Engineer: The target is the Hpt domain-containing protein from Salinimonas sediminis: MCFCRLTNVCIRLKQAAETNWRRPTNPLFVFLVENIMSELLPIWDQSGALQRLMNKEALLQRVLLMFLDQAEPRLMEIRADINQGRISQAKATTHMLKGSAGEVGAMRLHASLGRLEACLISEPARAADLYNTVAYNYQLFVNEAKHNA

The starting antibody Fv, with heavy (HC) and light (LC) chains each numbered sequentially, is: VH: EVQLVESGGGVVQPGRSLRLSCAASGFFFNLHVMHWVRQAPGKGLEWVAVIWEDGHNKYYADSVKGRFTISRDNSKSTLYLQMNNLRAEDTAVYYCARQRWSLRIGGPDFYLQLAYWGQGTLVTVSS VL: QSVLTQPPSVSAAPGQKVTISCSGSSSNSGLDSVSWYQQLPGTAPKLLIYDNDERPSGIPDRFSGSKSGTSATLGITGLQTGDEADYYCGTNDEKLRDGVFGGGTKLTVL

Computed backbone of the complex, before any changes:
Amino acid sequence: MCFCRLTNVCIRLKQAAETNWRRPTNPLFVFLVENIMSELLPIWDQSGALQRLMNKEALLQRVLLMFLDQAEPRLMEIRADINQGRISQAKATTHMLKGSAGEVGAMRLHASLGRLEACLISEPARAADLYNTVAYNYQLFVNEAKHNA
Amino acid sequence: EVQLVESGGGVVQPGRSLRLSCAASGFFFNLHVMHWVRQAPGKGLEWVAVIWEDGHNKYYADSVKGRFTISRDNSKSTLYLQMNNLRAEDTAVYYCARQRWSLRIGGPDFYLQLAYWGQGTLVTVSS
Amino acid sequence: QSVLTQPPSVSAAPGQKVTISCSGSSSNSGLDSVSWYQQLPGTAPKLLIYDNDERPSGIPDRFSGSKSGTSATLGITGLQTGDEADYYCGTNDEKLRDGVFGGGTKLTVL
């Protein structure tokens, strides 16, 4: 059931559920639902992040710049660690970046980092695809922050 | 971890053309504003050009306008400088530089805040 | 056309403090966001200060920046022989949409 403003997203969730209802643990169904649900999140919850920083706009800008300065090196580390089978290191870096993404209000990025973190433990074969989703959401966040900060 | 490696410098005669390349690694190249800066032997730094992330917005120093073209190929993580009608005063080490993040609303079109630099490539224009 | 004026050279002994000035002299030249660069002999420039007084990660706090009116200043305390280098200020001209560097200052540590 969905009353969201993205009617197309609601239709796609309905179609995915109807197509895959008999197999709720199907990996393709889980992947499709997760991607659709992430589109309901804001790219950047700027107001929520600002509230957590006591509405100090200058502090938010400083935290955001610190996040952007460290995020790309850490994303490159995660990619390299996945490619070389260093799963424990990839998970640790993903966890730290997930925390930072949540602090700055990067909600789609935060959610996809959470999925990647979980995948690194249970299904490492999916890690490369989930990393590509993380990288995409990072780029969406950067573009949003550049235009609205 | 961020690396910028310039190439394509050399010795050319006046009036000729040369194309410089800058190979980037260690970051998402398509998210960053990029610059060229040059330095004549024994002289100071001179800003040359800037290009936006998507490759469409570009600005040039008056000394090179109409002769130089900055461009980028984001799929190859590579920045370029096409230098036409070269003159002796274009003799310099050419640096590729990545601009620092700036989030100031209502600020200038770009910021001269160059956080990462390559090692440079030497262009010598002489007879 | 914006011009940034720096002294051509300064010198001081190890352990002392030195300042390097950067002045804008054109009628529309703003020093709204001044950056400072260190260039050690035979190397590429390195960003020391941005936005007038901010230090990038890894730059020690003995490097400082300030701005007053049309003048910006780089301060270096506790001078070391390794600080001997050329120093450049930089800014951009919003009206002309170009970048500009000062002429550079050679620091000699005696």
């Amino acid at each position: 059931m969905c009353f969201c403003r993205l009617t197309n997203v609601c239709i796609r969730l309905k179609q995915a559920a109807e197509t895959n209802w008999r197999r709720p643990t199907n990996p393709l169904f889980v992947f499709l639902v997760e991607n659709i649900m992430s589109e309901l999140l804001p790219i950047w919850d700027q107001s929520g992040a600002l509230q957590r920083l006591m509405n100090k706009e200058a502090l938010l800008q400083r935290v955001l710049l610190m996040f952007l300065d460290q995020a790309e090196p850490r994303l490159m580390e995660i990619r390299a660690d996945i490619n070389q089978g260093r799963i424990s290191q990839a998970k640790a870096t993903t966890h730290m970046l997930k925390g930072s993404a949540g602090e700055v209000g990067a909600m789609r990025l935060h959610a996809s980092l959470g999925r990647l973190e979980a995948c690194l433990i249970s299904e490492p074969a999916r890690a490369a695809d989930l990393y590509n989703t993380v990288a995409y959401n990072y780029q969406l966040f950067v573009n949003e922050a550049k235009h609205n900060a | 971890e961020v690396q910028l490696v310039e190439s394509g410098g050399g010795v050319v005669q006046p009036g000729r053309s040369l194309r410089l390349s800058c190979a980037a690694s260690g970051f998402f190249f398509n998210l960053h504003v990029m610059h060229w800066v040059r330095q004549a032997p024994g002289k100071g730094l001179e800003w040359v050009a800037v290009i936006w992330e998507d490759g469409h917005n570009k600005y040039y120093a008056d000394s090179v306008k109409g002769r130089f073209t900055i461009s980028r190929d984001n799929s190859k993580s590579t920045l370029y400088l096409q230098m036409n009608n070269l003159r002796a005063e274009d003799t310099a080490v050419y640096y590729c530089a990545r601009q620092r993040w700036s989030l100031r609303i209502g600020g200038p079109d770009f910021y001269l805040q160059l956080a990462y630099w390559g090692q440079g490539t030497l262009v010598t224009v002489s007879s | 056309q914006s011009v940034l004026t720096q002294p051509p050279s300064v010198s001081a002994a190890p352990g002392q403090k030195v300042t390097i000035s950067c002045s804008g002299s054109s009628s529309n030249s703003g020093l709204d966001s001044v950056s400072w660069y260190q260039q050690l002999p035979g190397t590429a420039p390195k960003l020391l200060i941005y936005d007038n007084d901010e230090r990038p990660s890894g730059i020690p706090d003995r490097f400082s920046g300030s701005k007053s009116g049309t003048s910006a200043t780089l301060g270096i305390t506790g001078l070391q022989t390794g600080d001997e280098a050329d120093y450049y200020c930089g800014t951009n001209d919003e009206k002309l949409r170009d970048g500009v560097f000062g002429g550079g200052t050679k620091l000699t540590v005696l």

Analyst: All structures and outcomes here are computed, not measured.

Engineer: Does HC R104->G + HC I105->G + LC N28->L enhance affinity over the starting design?

Analyst: Yes, predicted affinity is enhanced, making this the baseline. In CDR-H3, position 104 goes from grazing target Q61 to grazing K146 and A149, while 105 stops packing on A149. LC 28 stays out of contact. Glycines may let the loop settle more easily, but the contacts don't explain the gain.

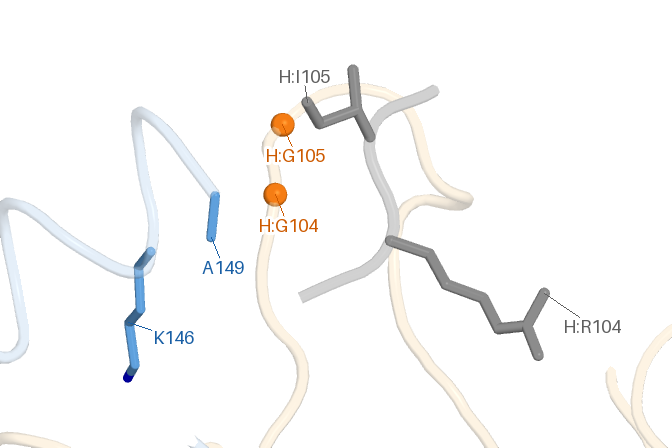
HC R104->G + I105->G near target K146 and A149, with old side chains gray, new ones orange and target residues blue. Here and below, any dashes link polar atoms that lie close in one sampled model; the text counts only contacts that most of the models share.

Engineer: Does HC L31->I + R100->K + G107->P improve the fit?

Analyst: No, predicted binding worsens sharply, with no reliable pose. HC L31 in CDR-H1 normally packs against target Y138, Q139 and V142, its backbone hydrogen-bonding to K146. HC R100 only brushes target L65, and HC G107 makes no lasting contact, though proline could distort its loop.

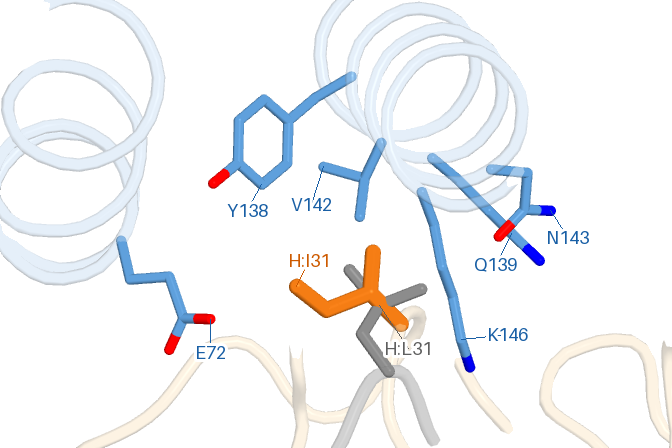
HC L31->I beside target Y138, Q139 and V142.

Engineer: Against the baseline, does HC F28->N + L31->F + W101->D bind better?

Analyst: No, modelled binding declines steeply, and the placement is uncertain. HC F28 lies against target E72, L75, M76, A135, Y138 and Q139, and HC W101 covers L68, D69, E72, V142 and K146. Small polar replacements probably lose that cover, and aspartate may repel the nearby acids.

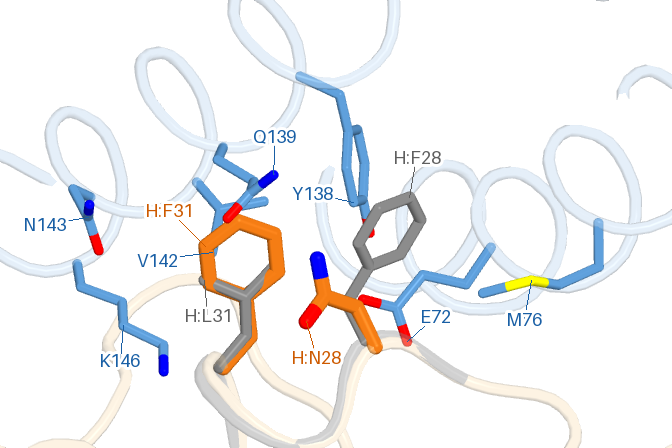
HC F28->N + L31->F near target M76, Y138 and V142.

Engineer: Is affinity enhanced by HC F28->M + H32->Y + S102->P?

Analyst: No, predicted affinity is greatly diminished, without a dependable pose. Methionine lacks HC F28's flat ring, tyrosine may not reproduce HC H32's hydrogen bond to target E72, and proline constrains CDR-H3 where serine skims target K146.

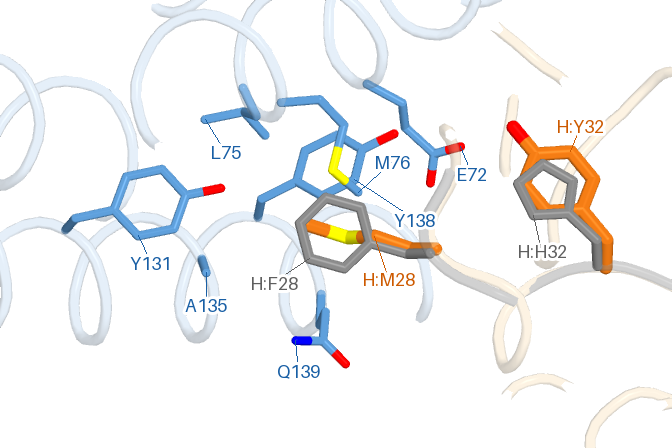
HC F28->M + H32->Y near target E72, L75 and M76.

Engineer: Does HC F27->Y + HC E53->I + LC E54->D improve complementarity?

Analyst: No, computed binding is far worse, and no convincing complex emerges. Isoleucine cannot keep the salt bridge from HC E53, in CDR-H2, to target K146. That is the likeliest cost, since HC F27 only grazes target E72 and M76, and LC E54 has no stable contact here.

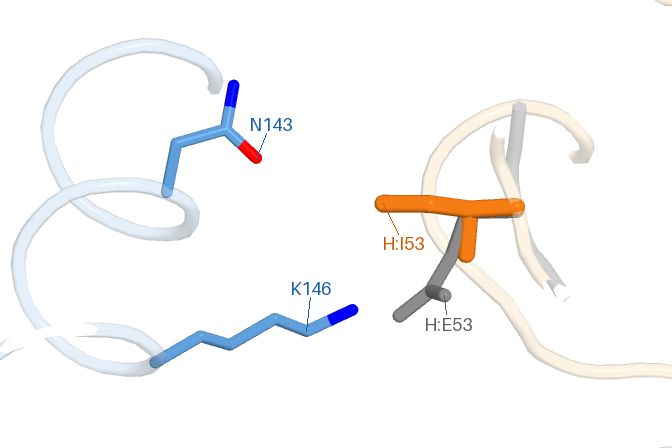
HC E53->I beside target N143 and K146.

Engineer: Has binding improved with HC L31->R + R98->Y + L103->E?

Analyst: No, predicted binding falls steeply, with no trustworthy pose. HC L103 packs against target L64, L65, L68, K146 and A149, a largely greasy patch that probably disfavors glutamate. Position 31 also gains a charge, and HC R98 loses one near target E72.

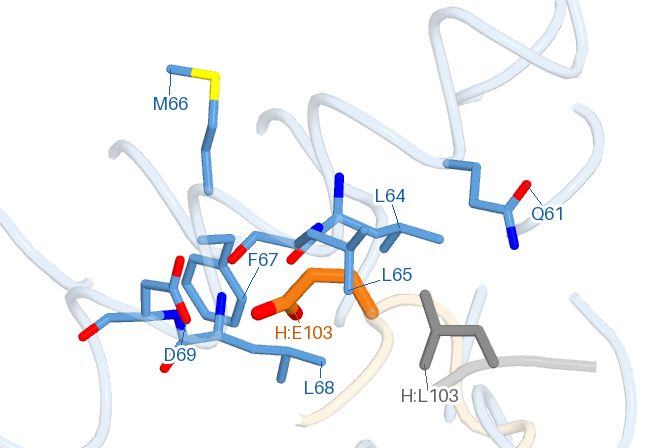
HC L103->E beside target L64, L65 and L68.

Engineer: Does HC F27->L + F28->V + L31->Y raise affinity?

Analyst: No, expected affinity is much lower, and the pose is unresolved. Valine may be too short to span from target M76 to Y138 as HC F28 does, while tyrosine may crowd HC L31's place against target V142.

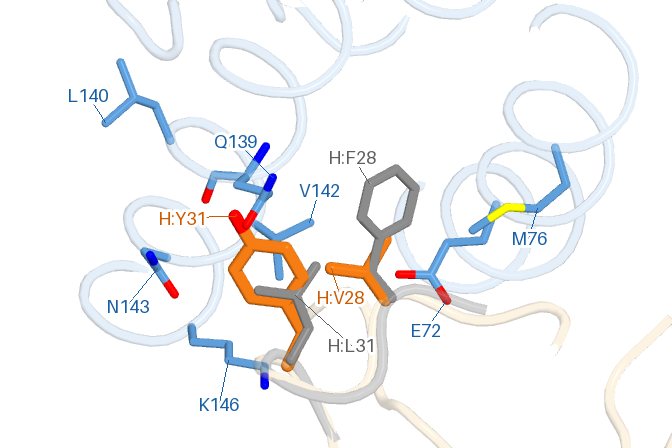
HC F28->V + L31->Y near target M76, Q139 and V142.

Engineer: Does HC F28->Y + W101->L + L103->Y fit better?

Analyst: No, modelled binding worsens greatly, with no settled placement. Three packing residues change together. The tyrosines bring hydroxyls toward target L75 and L64, and leucine offers target L68 less surface than tryptophan, but their effects can't be separated.

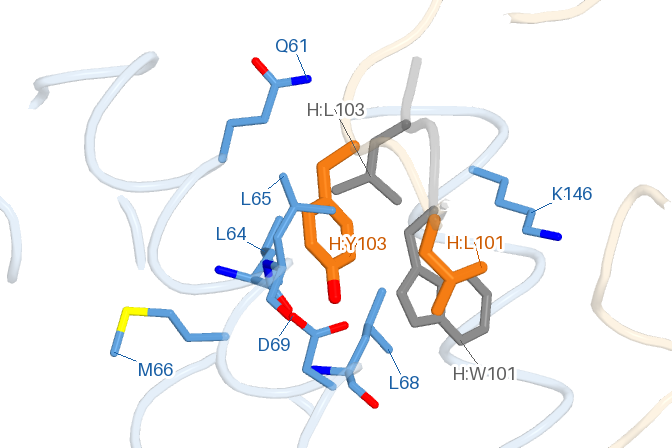
HC W101->L + L103->Y near target L64, L65 and L68.

Engineer: Compared with the baseline, is binding better with HC R98->K + L103->V + G105->P?

Analyst: No, predicted binding declines sharply, without a credible pose. Lysine keeps the charge near target E72, valine shortens HC 103's reach toward the target leucines, and proline may stiffen CDR-H3 at a position with no lasting contact.

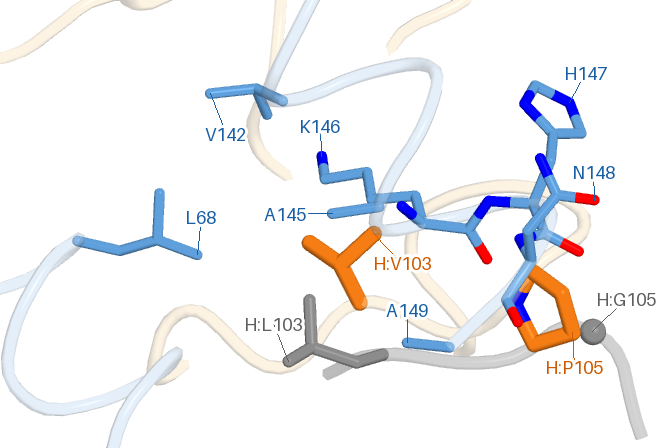
HC L103->V + G105->P near target L68, K146 and A149.

Engineer: Does HC L31->I + S102->G + A115->D enhance affinity?

Analyst: No, computed affinity is greatly diminished, and the pose is uncertain. Only HC L31 has substantial target contact. Isoleucine branches closer to the backbone and may pack differently, though the two CDR-H3 swaps could also reshape their loop.

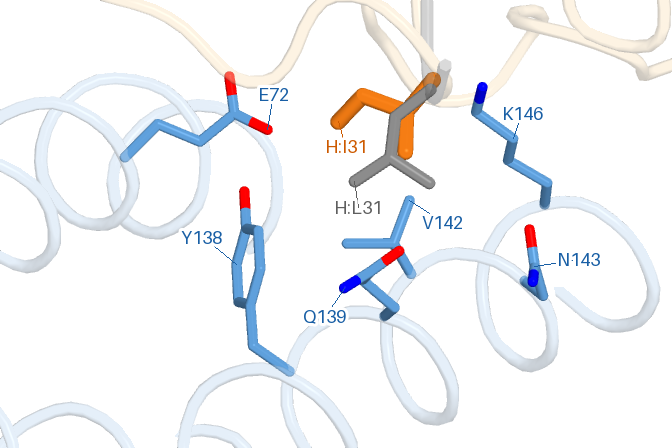
HC L31->I near target Y138, V142 and K146.

Engineer: Does HC N30->L + L31->H + E53->T improve complementarity?

Analyst: No, predicted binding is far worse, although a pose remains. HC 30 loses its hydrogen bond to target Q139. HC H31 keeps the backbone bond to target K146 but leaves Y138, and HC T53 merely brushes K146 in place of the salt bridge. HC F28 also loses target A135 and Q139. A new bridge from HC R98 to target D69 apparently cannot compensate.

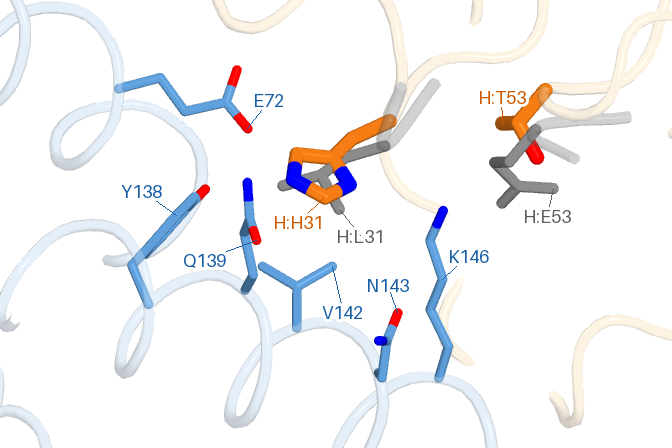
HC L31->H + E53->T near target Q139, V142 and K146.

Engineer: Does HC G26->A + H32->Q + G104->W outdo the baseline?

Analyst: No, modelled binding drops steeply, with no reliable placement. Glutamine may not match HC H32's packing and hydrogen bond with target E72. Both glycines sit at the interface's edge, 26 by target M76 and 104 by K146 and A149, where added bulk might interfere.

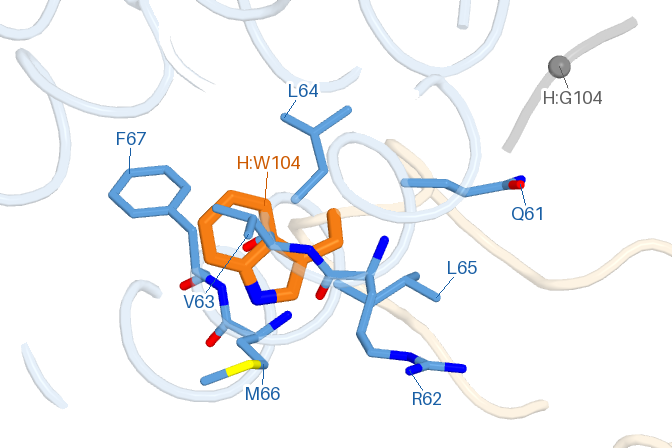
HC G104->W near target Q61, R62 and L65.

Engineer: Is affinity higher with HC G26->M + R100->D + W101->Y?

Analyst: No, predicted affinity is much diminished, and no firm pose appears. HC R100 only skims target L65, but aspartate there could repel nearby D69. The smaller ring at 101 and the added bulk at 26 may also contribute.

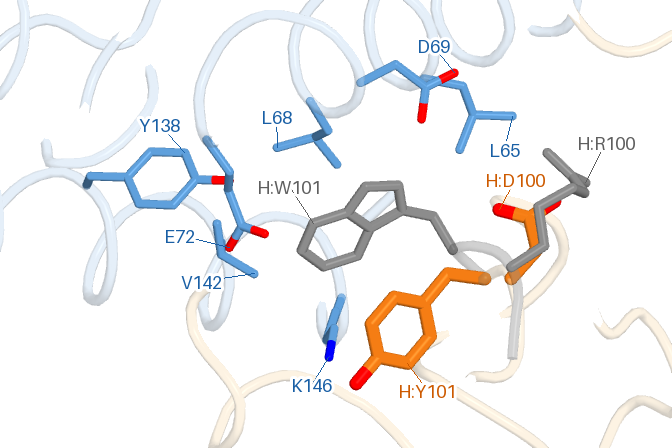
HC R100->D + W101->Y near target L65, D69 and E72.

Engineer: Does HC W101->N + HC S102->G + LC R97->N improve the fit?

Analyst: No, computed binding worsens. Tryptophan's broad packing gives way to a hydrogen bond from HC N101 to the backbone of target L68, perhaps too little in exchange. HC G102 grazes target L65 as well as K146, and LC 97 remains out of contact.

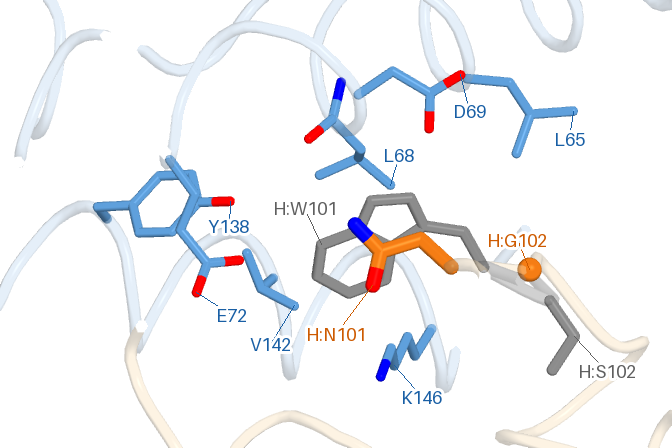
HC W101->N + S102->G near target L65, L68 and K146.

Engineer: Against the baseline, has binding improved with HC V33->R + R100->K + W101->N?

Analyst: Yes, predicted binding improves, and this becomes the baseline. HC 100 goes from brushing target L65 to a salt bridge with D69. HC N101 covers less than tryptophan, but packs on target L68 and hydrogen-bonds to D69. HC L103 trades target K146 for Q61, HC F28 loses Q139, and HC 33 still makes no lasting contact. Pairing at D69 plausibly helps, yet the swaps at 100 and 101 each also appear in poorer designs, so neither earns credit alone.

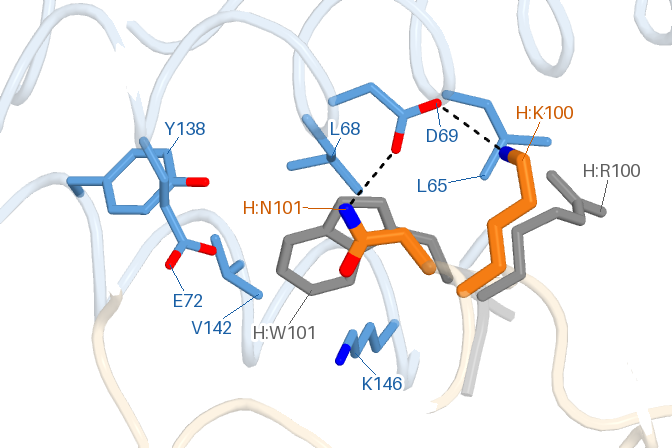
HC R100->K + W101->N beside target L68 and D69.

Engineer: Does HC L31->I + HC L103->V + LC R97->N enhance affinity?

Analyst: No, expected affinity is diminished. HC I31 keeps target Q139, V142 and K146 but loses Y138. HC V103 keeps target Q61, L64 and L65 but loses A149. LC 97 stays uninvolved. Leucine's reach seems useful at both HC sites, despite a new backbone hydrogen bond between HC G104 and target A145.

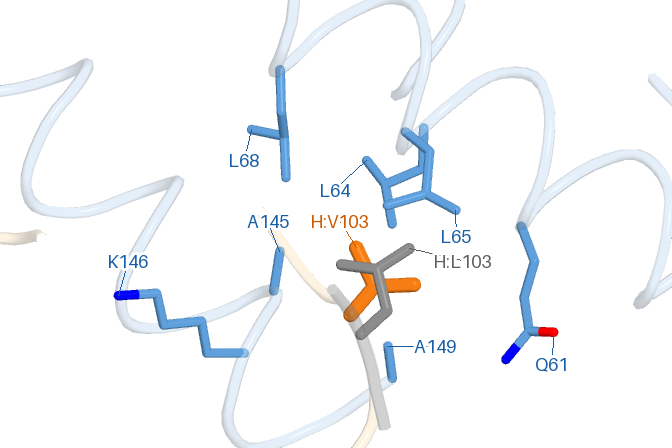
HC L103->V beside target Q61, L64, L65 and A149.

Engineer: Does HC L31->I + L103->V + G107->P improve complementarity?

Analyst: No, predicted binding worsens sharply, with no dependable pose. The same leucine swaps retain a pose in the previous design, so suspicion falls on proline restricting CDR-H3, although HC G107 has no stable target contact and LC 97 also differs between the two.

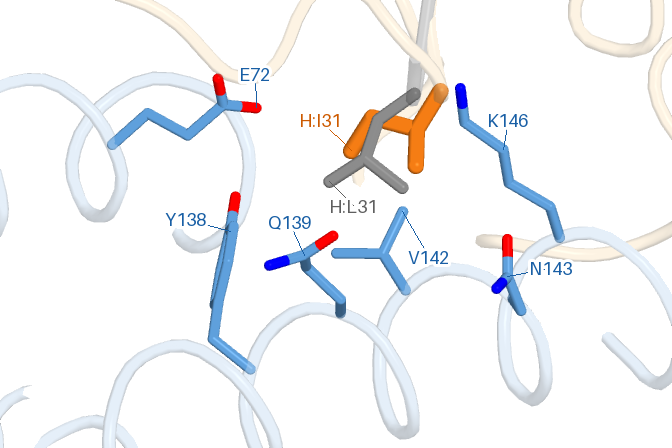
HC L31->I near target Y138, Q139 and V142.

Engineer: Which design is best overall?

Analyst: The one carrying HC V33->R + R100->K + W101->N + R104->G + I105->G, with LC N28->L. It is predicted to bind far better than the start, with a confidently modelled interface: VH: EVQLVESGGGVVQPGRSLRLSCAASGFFFNLHRMHWVRQAPGKGLEWVAVIWEDGHNKYYADSVKGRFTISRDNSKSTLYLQMNNLRAEDTAVYYCARQKNSLGGGGPDFYLQLAYWGQGTLVTVSS VL: QSVLTQPPSVSAAPGQKVTISCSGSSSLSGLDSVSWYQQLPGTAPKLLIYDNDERPSGIPDRFSGSKSGTSATLGITGLQTGDEADYYCGTNDEKLRDGVFGGGTKLTVL

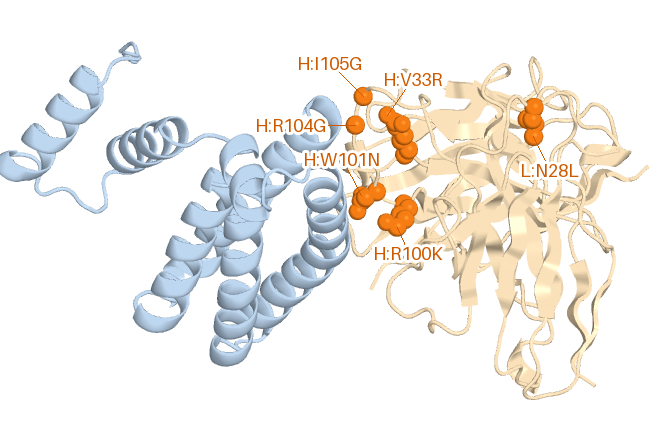
The final complex, with the target pale blue, the binder pale orange and changed side chains as orange spheres.

Engineer: What does this target want from a binder?

Analyst: The predictions favor hydrophobic packing on its helices, flanked by matched polar partners. That means phenylalanine at HC 28 against target L75, M76 and Y138, leucine at HC 31 against Y138 and V142, and leucine at HC 103 against L64, L65 and A149.

Around these, HC N30 hydrogen-bonds to target Q139 and HC H32 to E72, while HC K100 and N101 share D69. The acids HC E53 and LC E54 pair with target K146 and R62. Glycines at HC 104 and 105 appear to suit the loop.

The predictions disfavor designs that put proline into CDR-H3, add acids near target D69 or the leucine patch, drop the K146 salt bridge, or replace HC F28, L31 or L103. Since the swaps always come in groups, each individual preference remains an inference.